The target is CMRF35-like molecule 8 from Laurasiatheria.

Target sequence: MTQQDRASWLPSALALLLLWAPGSWSLSGPRTVTGTVGGSLSVQCQYEEEFTGHVKYWYSDLHKKIVETTKSKREVRRGRVSIRDDPANLTFTVTLDSLTEEDDGTYMCGIDKWGPDPTFQVKVSVFP

Starting nanobody sequence: EVQLVESGGGLVQAGGSLRLSCVASGISISGHVLAWYRQPPGNERDWVATIRDSDTLYADSVKGRFTVSRDNAKNTLYLQMNSLEPEDTATYYCWDKTAFIWGQGTLVTVSS

Predicted structure:
């Protein structure tokens, strides 16, 4: 048991996490990402199989809903920001190009569903 | 200017009722998905109810006690709250999910 403590414990801990983490086990990603002015960064958010056909979006309090997929388009670009859904890997990726200091802030990746949306908060830090 | 303004909050005794209103201006709510959220003192914002057209969905904690409805002609979302409990004490926010716009909130205090 000791040589497999982490491996054996992980299935038990994973089952426990699935039971008590409503909504958050539905969507996950990096808590913080960093980039430099003029560069690019990407945020990959991971979702459960039930959301394969749902709209994915990128949001901030400052800019509201910045970009979202549609039922027919898995990749959408709005200005310097794009979003691409990859159902084969159960992920969607948001890419911010040509970073500026104004991009620094708190964002959310989210999934549009009936009822409350699964969301995951991502802090974006941009350095000169 | 686009905004949502909640009203109808106040102090009420346990077992009582309140009706909240959320009036939209600058946009039409017709065809929109709308919701109520609440934020208890010192806690995070919790989902309460959602309405799409005439279809409704409720959090378990409020089922049977709260009713969400809408009047598109008045550009208004409603929340009828019955059998209020002290645990219902919160600031109530309306949310236009389609437009991604929050209201400013109205405080409901339920005393025992």
């Amino acid at each position: 048991m000791t040589q497999q403590d982490r491996a054996s414990w992980l299935p038990s801990a994973l089952a426990l996490l699935l039971l008590w983490a409503p909504g958050s086990w539905s969507l996950s990603g990096p808590r913080t990402v960093t980039g430099t002015v003029g560069g690019s960064l990407s945020v990959q958010c991971q979702y459960e199989e039930e959301f394969t056909g749902h709209v994915k979006y990128w949001y901030s309090d400052l800019h509201k809903k910045i970009v979202e997929t549609t039922k027919s388009k898995r990749e959408v670009r709005r200005g310097r920001v794009s979003i691409r859904d990859d159902p084969a890997n159960l992920t969607f990726t948001v890419t911010l190009d040509s970073l500026t200091e104004e991009d620094d802030g708190t964002y959310m990746c989210g999934i549009d569903k009936w009822g409350p949306d699964p969301t995951f908060q991502v802090k974006v830090s941009v350095f000169p | 200017e686009v905004q949502l303004v909640e009203s109808g909050g106040g102090l009420v005794q346990a077992g009582g009722s309140l009706r909240l209103s959320c009036v939209a201006s600058g946009i039409s709510i017709s065809g929109h998905v709308l919701a109520w959220y609440r934020q208890p003192p010192g806690n995070e914002r919790d989902w309460v109810a959602t309405i799409r057209d005439s279809d409704t969905l409720y959090a378990d904690s409020v089922k049977g006690r709260f009713t969400v409805s809408r009047d598109n002609a008045k550009n208004t979302l409603y929340l009828q709250m019955n059998s209020l409990e002290p645990e219902d004490t919160a600031t109530y926010y309306c949310w236009d999910k389609t437009a991604f716009i929050w209201g400013q909130g109205t405080l409901v205090t339920v005393s025992s």

Every structure and every gain or loss in binding described here is computed, not measured.

## Trial 1: Gln55

Once glutamine is introduced in place of Asp55, the nanobody is predicted to bind more weakly. Asp55, in CDR2, rests against the target's Trp114. The replacement lengthens the side chain and removes its charge, but the variant has no reliable pose to show which matters. Asp55 stays.

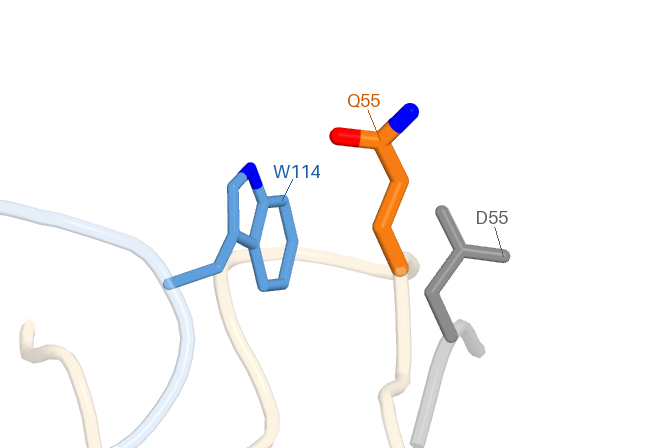
Glutamine (orange) in place of Asp55 (gray), with the target's Trp114 (blue). Throughout, dashed lines are the polar contacts of just the one model drawn; some don't hold up in repeat predictions, and the text doesn't count them.

## Trial 2: His55 and Tyr100

For histidine in place of Asp55 with tyrosine in place of Phe100, predicted binding is sharply down. Asp55 touches the target's Trp114, while Phe100, in CDR3, lies against the target's Tyr57, Tyr59 and Lys65. The new contacts are uncertain, and the effects of the imidazole ring and the added hydroxyl cannot be separated. Neither replacement is kept.

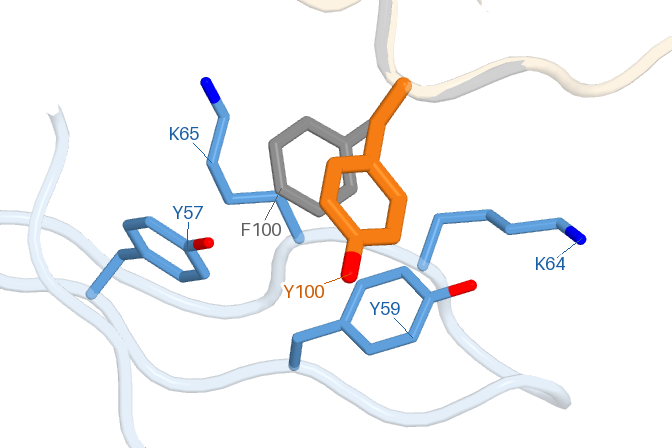
Tyrosine in place of Phe100, overlaid on the earlier pose, with target Tyr57, Tyr59, Lys64 and Lys65.

## Trial 3: Ser55

Serine in place of Asp55 is expected to impair binding. The variant cannot be placed with confidence, so the fate of the contact with target Trp114 is unknown. Since both a shorter and a longer neutral side chain lose ground, the charge or shape of aspartate may matter. The starting design stands.

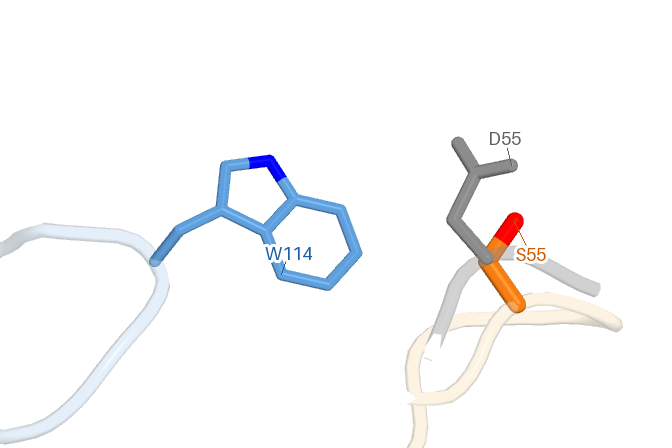
Serine in place of Asp55, with target Trp114.

## Trial 4: Tyr57

In models of the complex, the variant with tyrosine in place of Leu57 binds far less favorably than the best design so far. The binder's Leu57, in CDR2, gives the target's Trp114 a nonpolar surface to lean on. A rigid phenol ring may crowd that spot, although no dependable pose confirms this. Leu57 is retained.

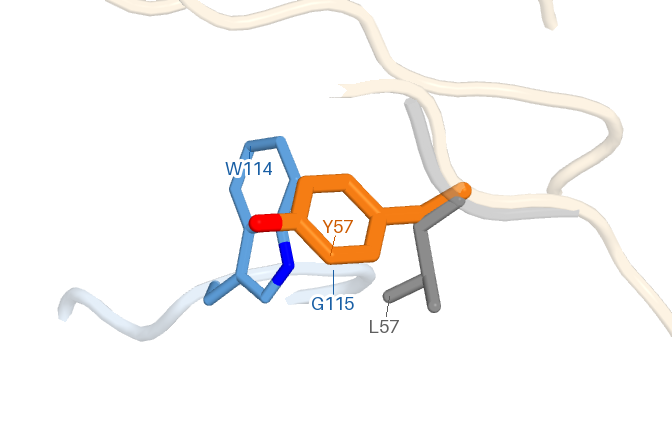
Tyrosine in place of Leu57, overlaid on the earlier pose, with target Trp114 and Gly115.

## Trial 5: Glu100

Glutamate in place of Phe100 gives a large loss in predicted affinity and is dropped. The phenyl ring meets the target's Tyr57, Tyr59 and Lys65, whereas glutamate's contacts are unresolved. A carboxylate could in principle pair with the lysine, but shedding its water beside the aromatic rings may cost too much.

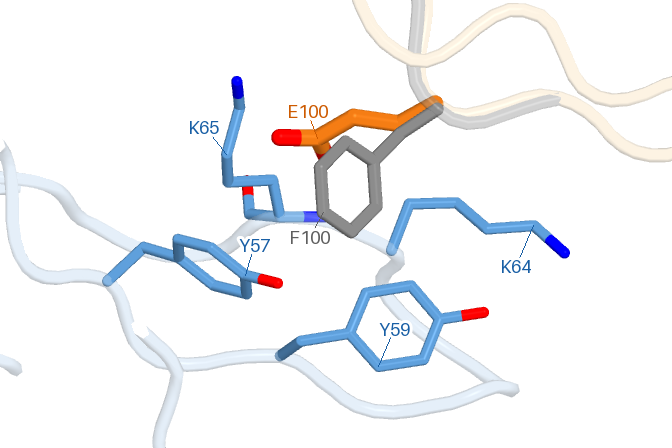
Glutamate in place of Phe100, overlaid on the earlier pose, with target Tyr57, Tyr59, Lys64 and Lys65.

## Trial 6: Trp52

Once tryptophan stands in place of Arg52, the nanobody becomes a much weaker binder in the prediction. Arg52, in CDR2, lies against the target's Trp114. No trustworthy pose emerges for the variant, but a broad, stiff indole may not fit where a flexible arginine does. The replacement is discarded.

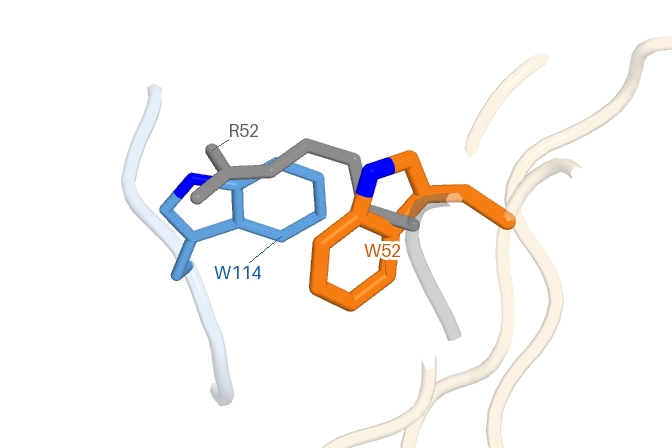
Tryptophan in place of Arg52, with target Trp114.

## Trial 7: Asn50 and Thr101

For asparagine in place of Thr50 with threonine in place of Ile101, predicted binding is up. In CDR2, Thr50 touches only Trp114 on the target. Asn50 keeps that contact, reaches the target's Gly115 and hydrogen-bonds to its backbone, a natural partner for an amide. Position 101, in CDR3, has no steady target contact before or after.

Elsewhere, the binder's Val33 now meets target Trp114, and its Trp102 hydrogen-bonds to target Tyr59. Neither replacement is tested alone, so the gain belongs to the pair, and both are carried forward.

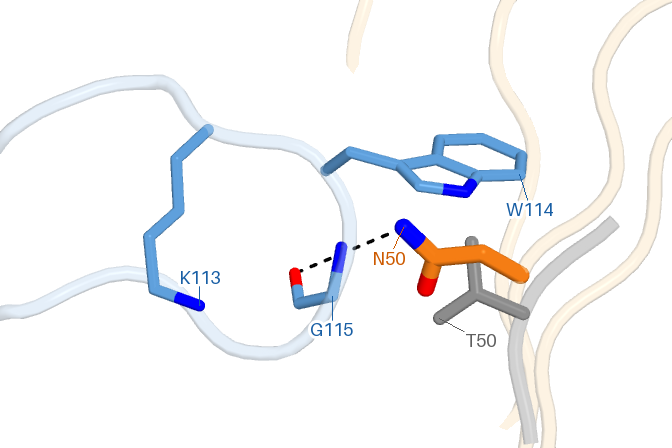
Asparagine in place of Thr50, with target Lys113, Trp114 and Gly115.

## Trial 8: Leu100

Leucine in place of Phe100 is a predicted impairment and is not kept. Leucine is still hydrophobic, but it may cover the target's Tyr57, Tyr59 and Lys65 less well than a flat ring. The modelled complex is too uncertain to check this.

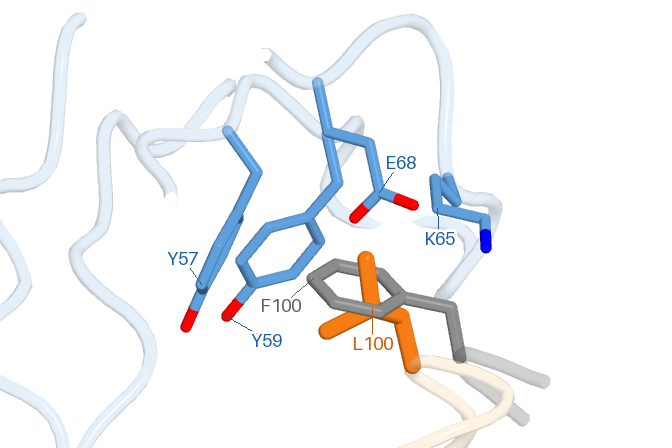
Leucine in place of Phe100, with target Tyr57, Tyr59, Lys65 and Glu68.

## Trial 9: Tyr57

Modelled on the design carrying Asn50 and Thr101, the variant with tyrosine in place of Leu57 binds far less favorably than the best design so far. Leucine's contact with target Trp114 again gives way to an unresolved pose. The repeat suggests that tyrosine fits poorly here in either background, and leucine stays.

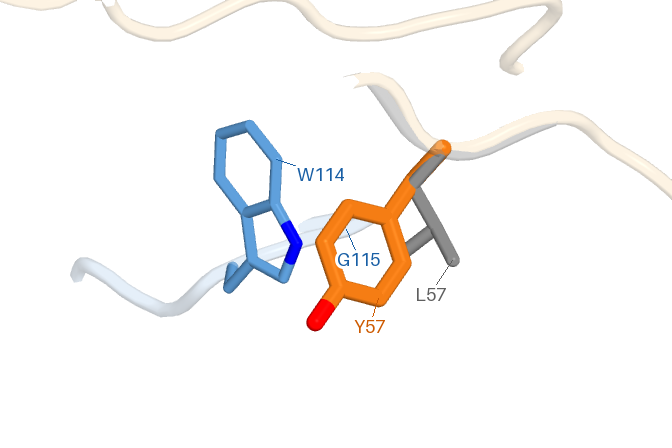
Tyrosine in place of Leu57, overlaid on the earlier pose, with target Trp114 and Gly115.

## Trial 10: Phe33

Phenylalanine in place of Val33 leads to a large loss in predicted affinity. Val33, in CDR1, is among the side chains gathered around the target's Trp114. A phenyl ring may take up room that the tryptophan needs, though the new contacts cannot be assigned. Val33 remains.

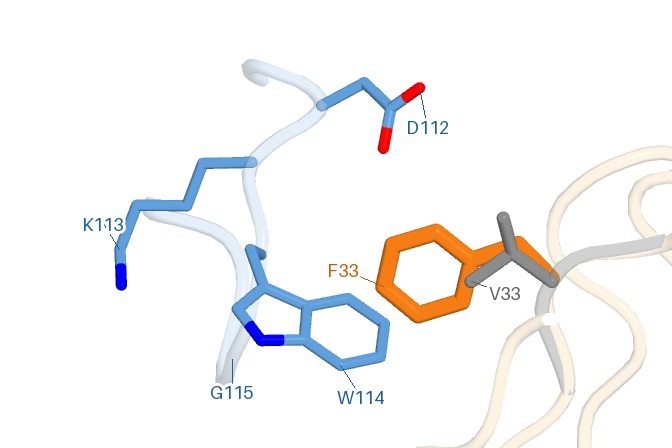
Phenylalanine in place of Val33, overlaid on the earlier pose, with target Asp112, Lys113, Trp114 and Gly115.

## Trial 11: Ile52 and Met55

Once isoleucine is put in place of Arg52 and methionine in place of Asp55, the nanobody is expected to bind much more weakly. Both charged residues touch the target's Trp114, and their hydrophobic replacements yield no convincing pose. Extra nonpolar surface near a tryptophan is apparently not enough. Either replacement could be responsible, and both are dropped.

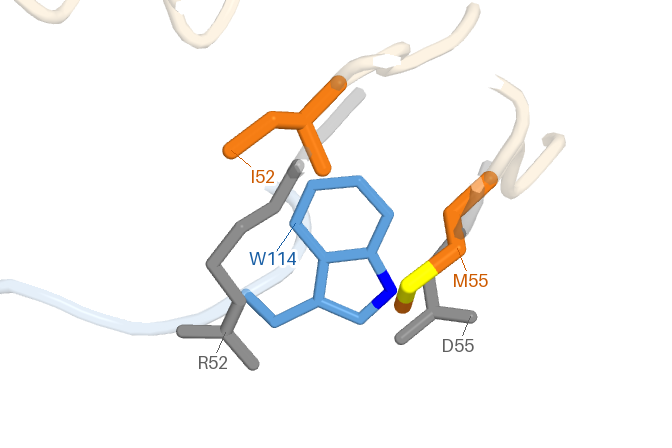
Isoleucine in place of Arg52 and methionine in place of Asp55, with target Trp114.

## Trial 12: Ser52

With serine in place of Arg52, computed binding is up. Serine touches the target's Trp114 as arginine did, while the binder's Trp95 gains contact with target Asp117 and its Trp102 with target His63. A small polar residue may let the target settle closer, which would fit the losses in variants carrying bulkier tryptophan or isoleucine here. Ser52 joins the best design so far.

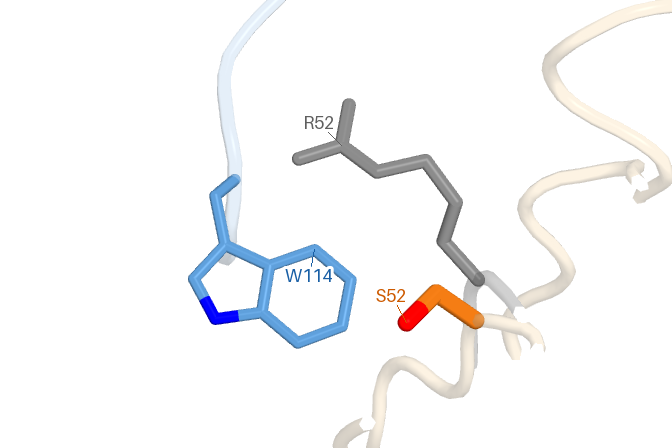
Serine in place of Arg52, with target Trp114.

## Trial 13: Glu100

Glutamate in place of Phe100, now alongside Asn50, Ser52 and Thr101, is predicted to impair binding severely. The ring that meets target Tyr57, Tyr59 and Lys65 is gone, and again no clear binding arrangement emerges. The intervening replacements seem to make this site no more welcoming to an acid, and the variant is set aside.

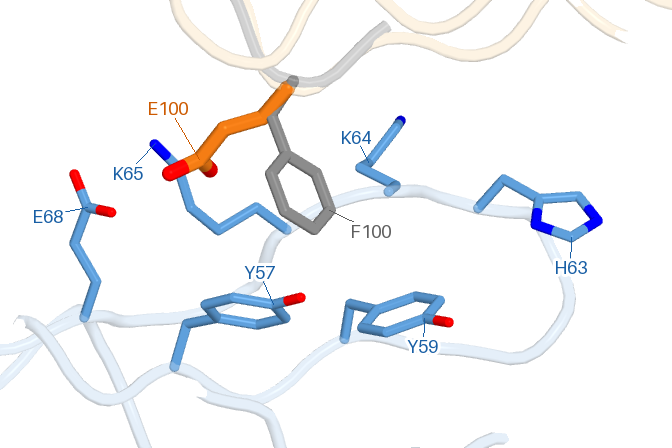
Glutamate in place of Phe100, overlaid on the earlier pose, with target Tyr57, Tyr59, His63, Lys64, Lys65 and Glu68.

## Trial 14: Val100

In the modelled complex, the variant with valine in place of Phe100 binds less favorably than the best design so far. Valine keeps the contact with target Lys65 but loses those with Tyr57 and Tyr59. Its short, branched side chain appears to give up aromatic packing for nothing in return, and it is not adopted.

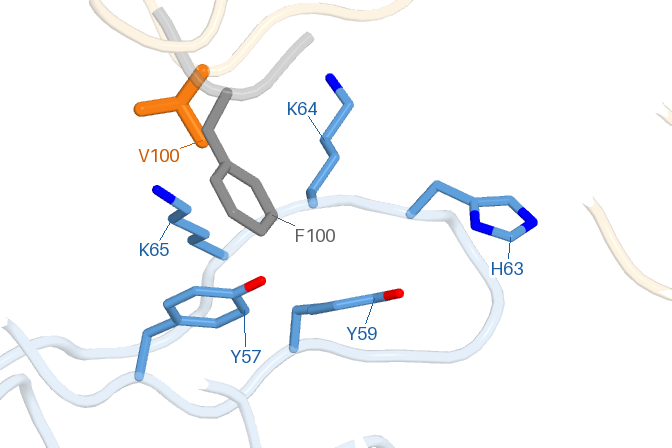
Valine in place of Phe100, with target Tyr57, Tyr59, His63, Lys64 and Lys65.

## Trial 15: Gly100

Glycine in place of Phe100 gives a large gain in predicted affinity. The ring's packing against target Tyr57, Tyr59 and Lys65 is exchanged for a hydrogen bond between the backbones of Gly100 and Lys65. The binder's Trp95 now rests on target Tyr57 and hydrogen-bonds to Tyr59, and its Val2 gains a backbone hydrogen bond to target Lys64.

Having no side chain, glycine probably lets the main chains approach and makes room for Trp95. Tyrosine, glutamate, leucine and valine would all alter the original packing without offering that space or flexibility. Gly100 is carried forward.

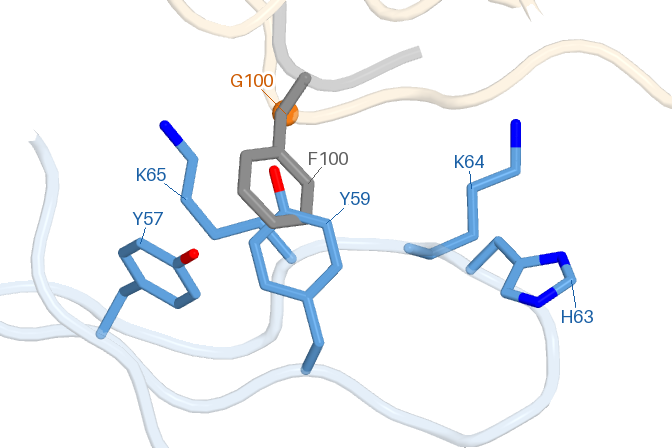
Glycine in place of Phe100, with target Tyr57, Tyr59, His63, Lys64 and Lys65.

## Trial 16: Asn57 and Val98

Once asparagine is introduced in place of Leu57 and valine in place of Thr98, predicted binding becomes much weaker. Leu57 contacts target Trp114, and Thr98, in CDR3, makes a backbone hydrogen bond to target Lys65. Asparagine removes nonpolar surface, while valine lacks a hydroxyl that might support the loop's shape. With no reliable pose or separate trials, the cause remains open. Neither is kept.

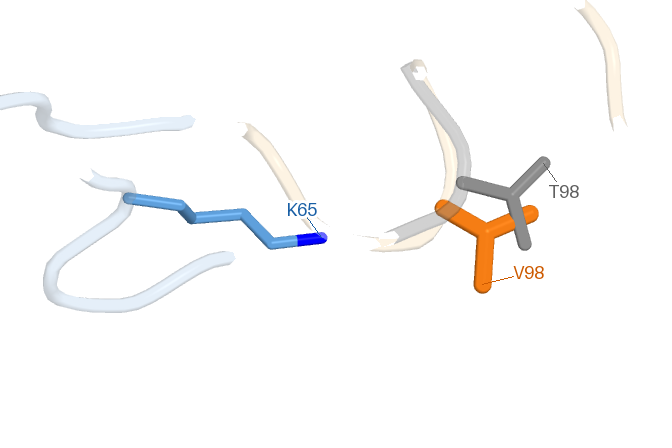
Valine in place of Thr98, overlaid on the earlier pose, with target Lys65.

## What the predictions favor

The best design overall comes from trial 15. It carries Asn50, Ser52, Gly100 and Thr101, has a confidently modelled interface, and is predicted to bind far better than the start.

Final sequence: EVQLVESGGGLVQAGGSLRLSCVASGISISGHVLAWYRQPPGNERDWVANISDSDTLYADSVKGRFTVSRDNAKNTLYLQMNSLEPEDTATYYCWDKTAGTWGQGTLVTVSS

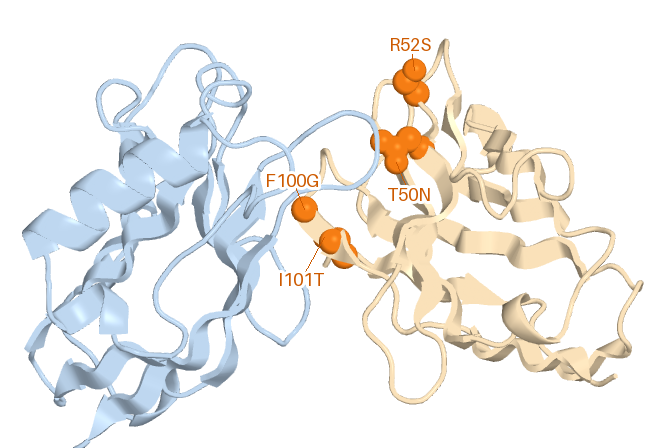
The whole final complex, with the target pale blue, the binder pale orange and the side chains that differ from the start as orange spheres.

Around the target's Trp114, the predictions favor modestly sized binder side chains: aliphatic Val33 and Leu57, polar Asn50 and Ser52, and acidic Asp55. Asn50 also touches target Gly115, although its hydrogen bond is not seen in the final model. Along the same loop, the binder's Trp47 covers target Gly115 and Pro116, and its Tyr37 hydrogen-bonds to the backbone of target Asp117. The binder's Lys97 supplies a positive charge for salt bridges with target Asp112 and Asp117.

At the target's Tyr57, Tyr59 and His63 to Lys65, the predictions favor glycine at binder position 100 and close main-chain contact. The binder's Val2, Thr98, Gly100 and Trp102 make backbone hydrogen bonds there, while its Trp95 and Trp102 provide aromatic packing.

The replacements to avoid, on these predictions, are bulky aromatics at binder positions 33, 52 and 57, glutamine or serine at 55, and tyrosine, glutamate, leucine or valine at 100, though tyrosine there is tested only as part of a pair. Both single replacements that improve predicted binding make a side chain smaller, suggesting that this target rewards room to approach more than added bulk.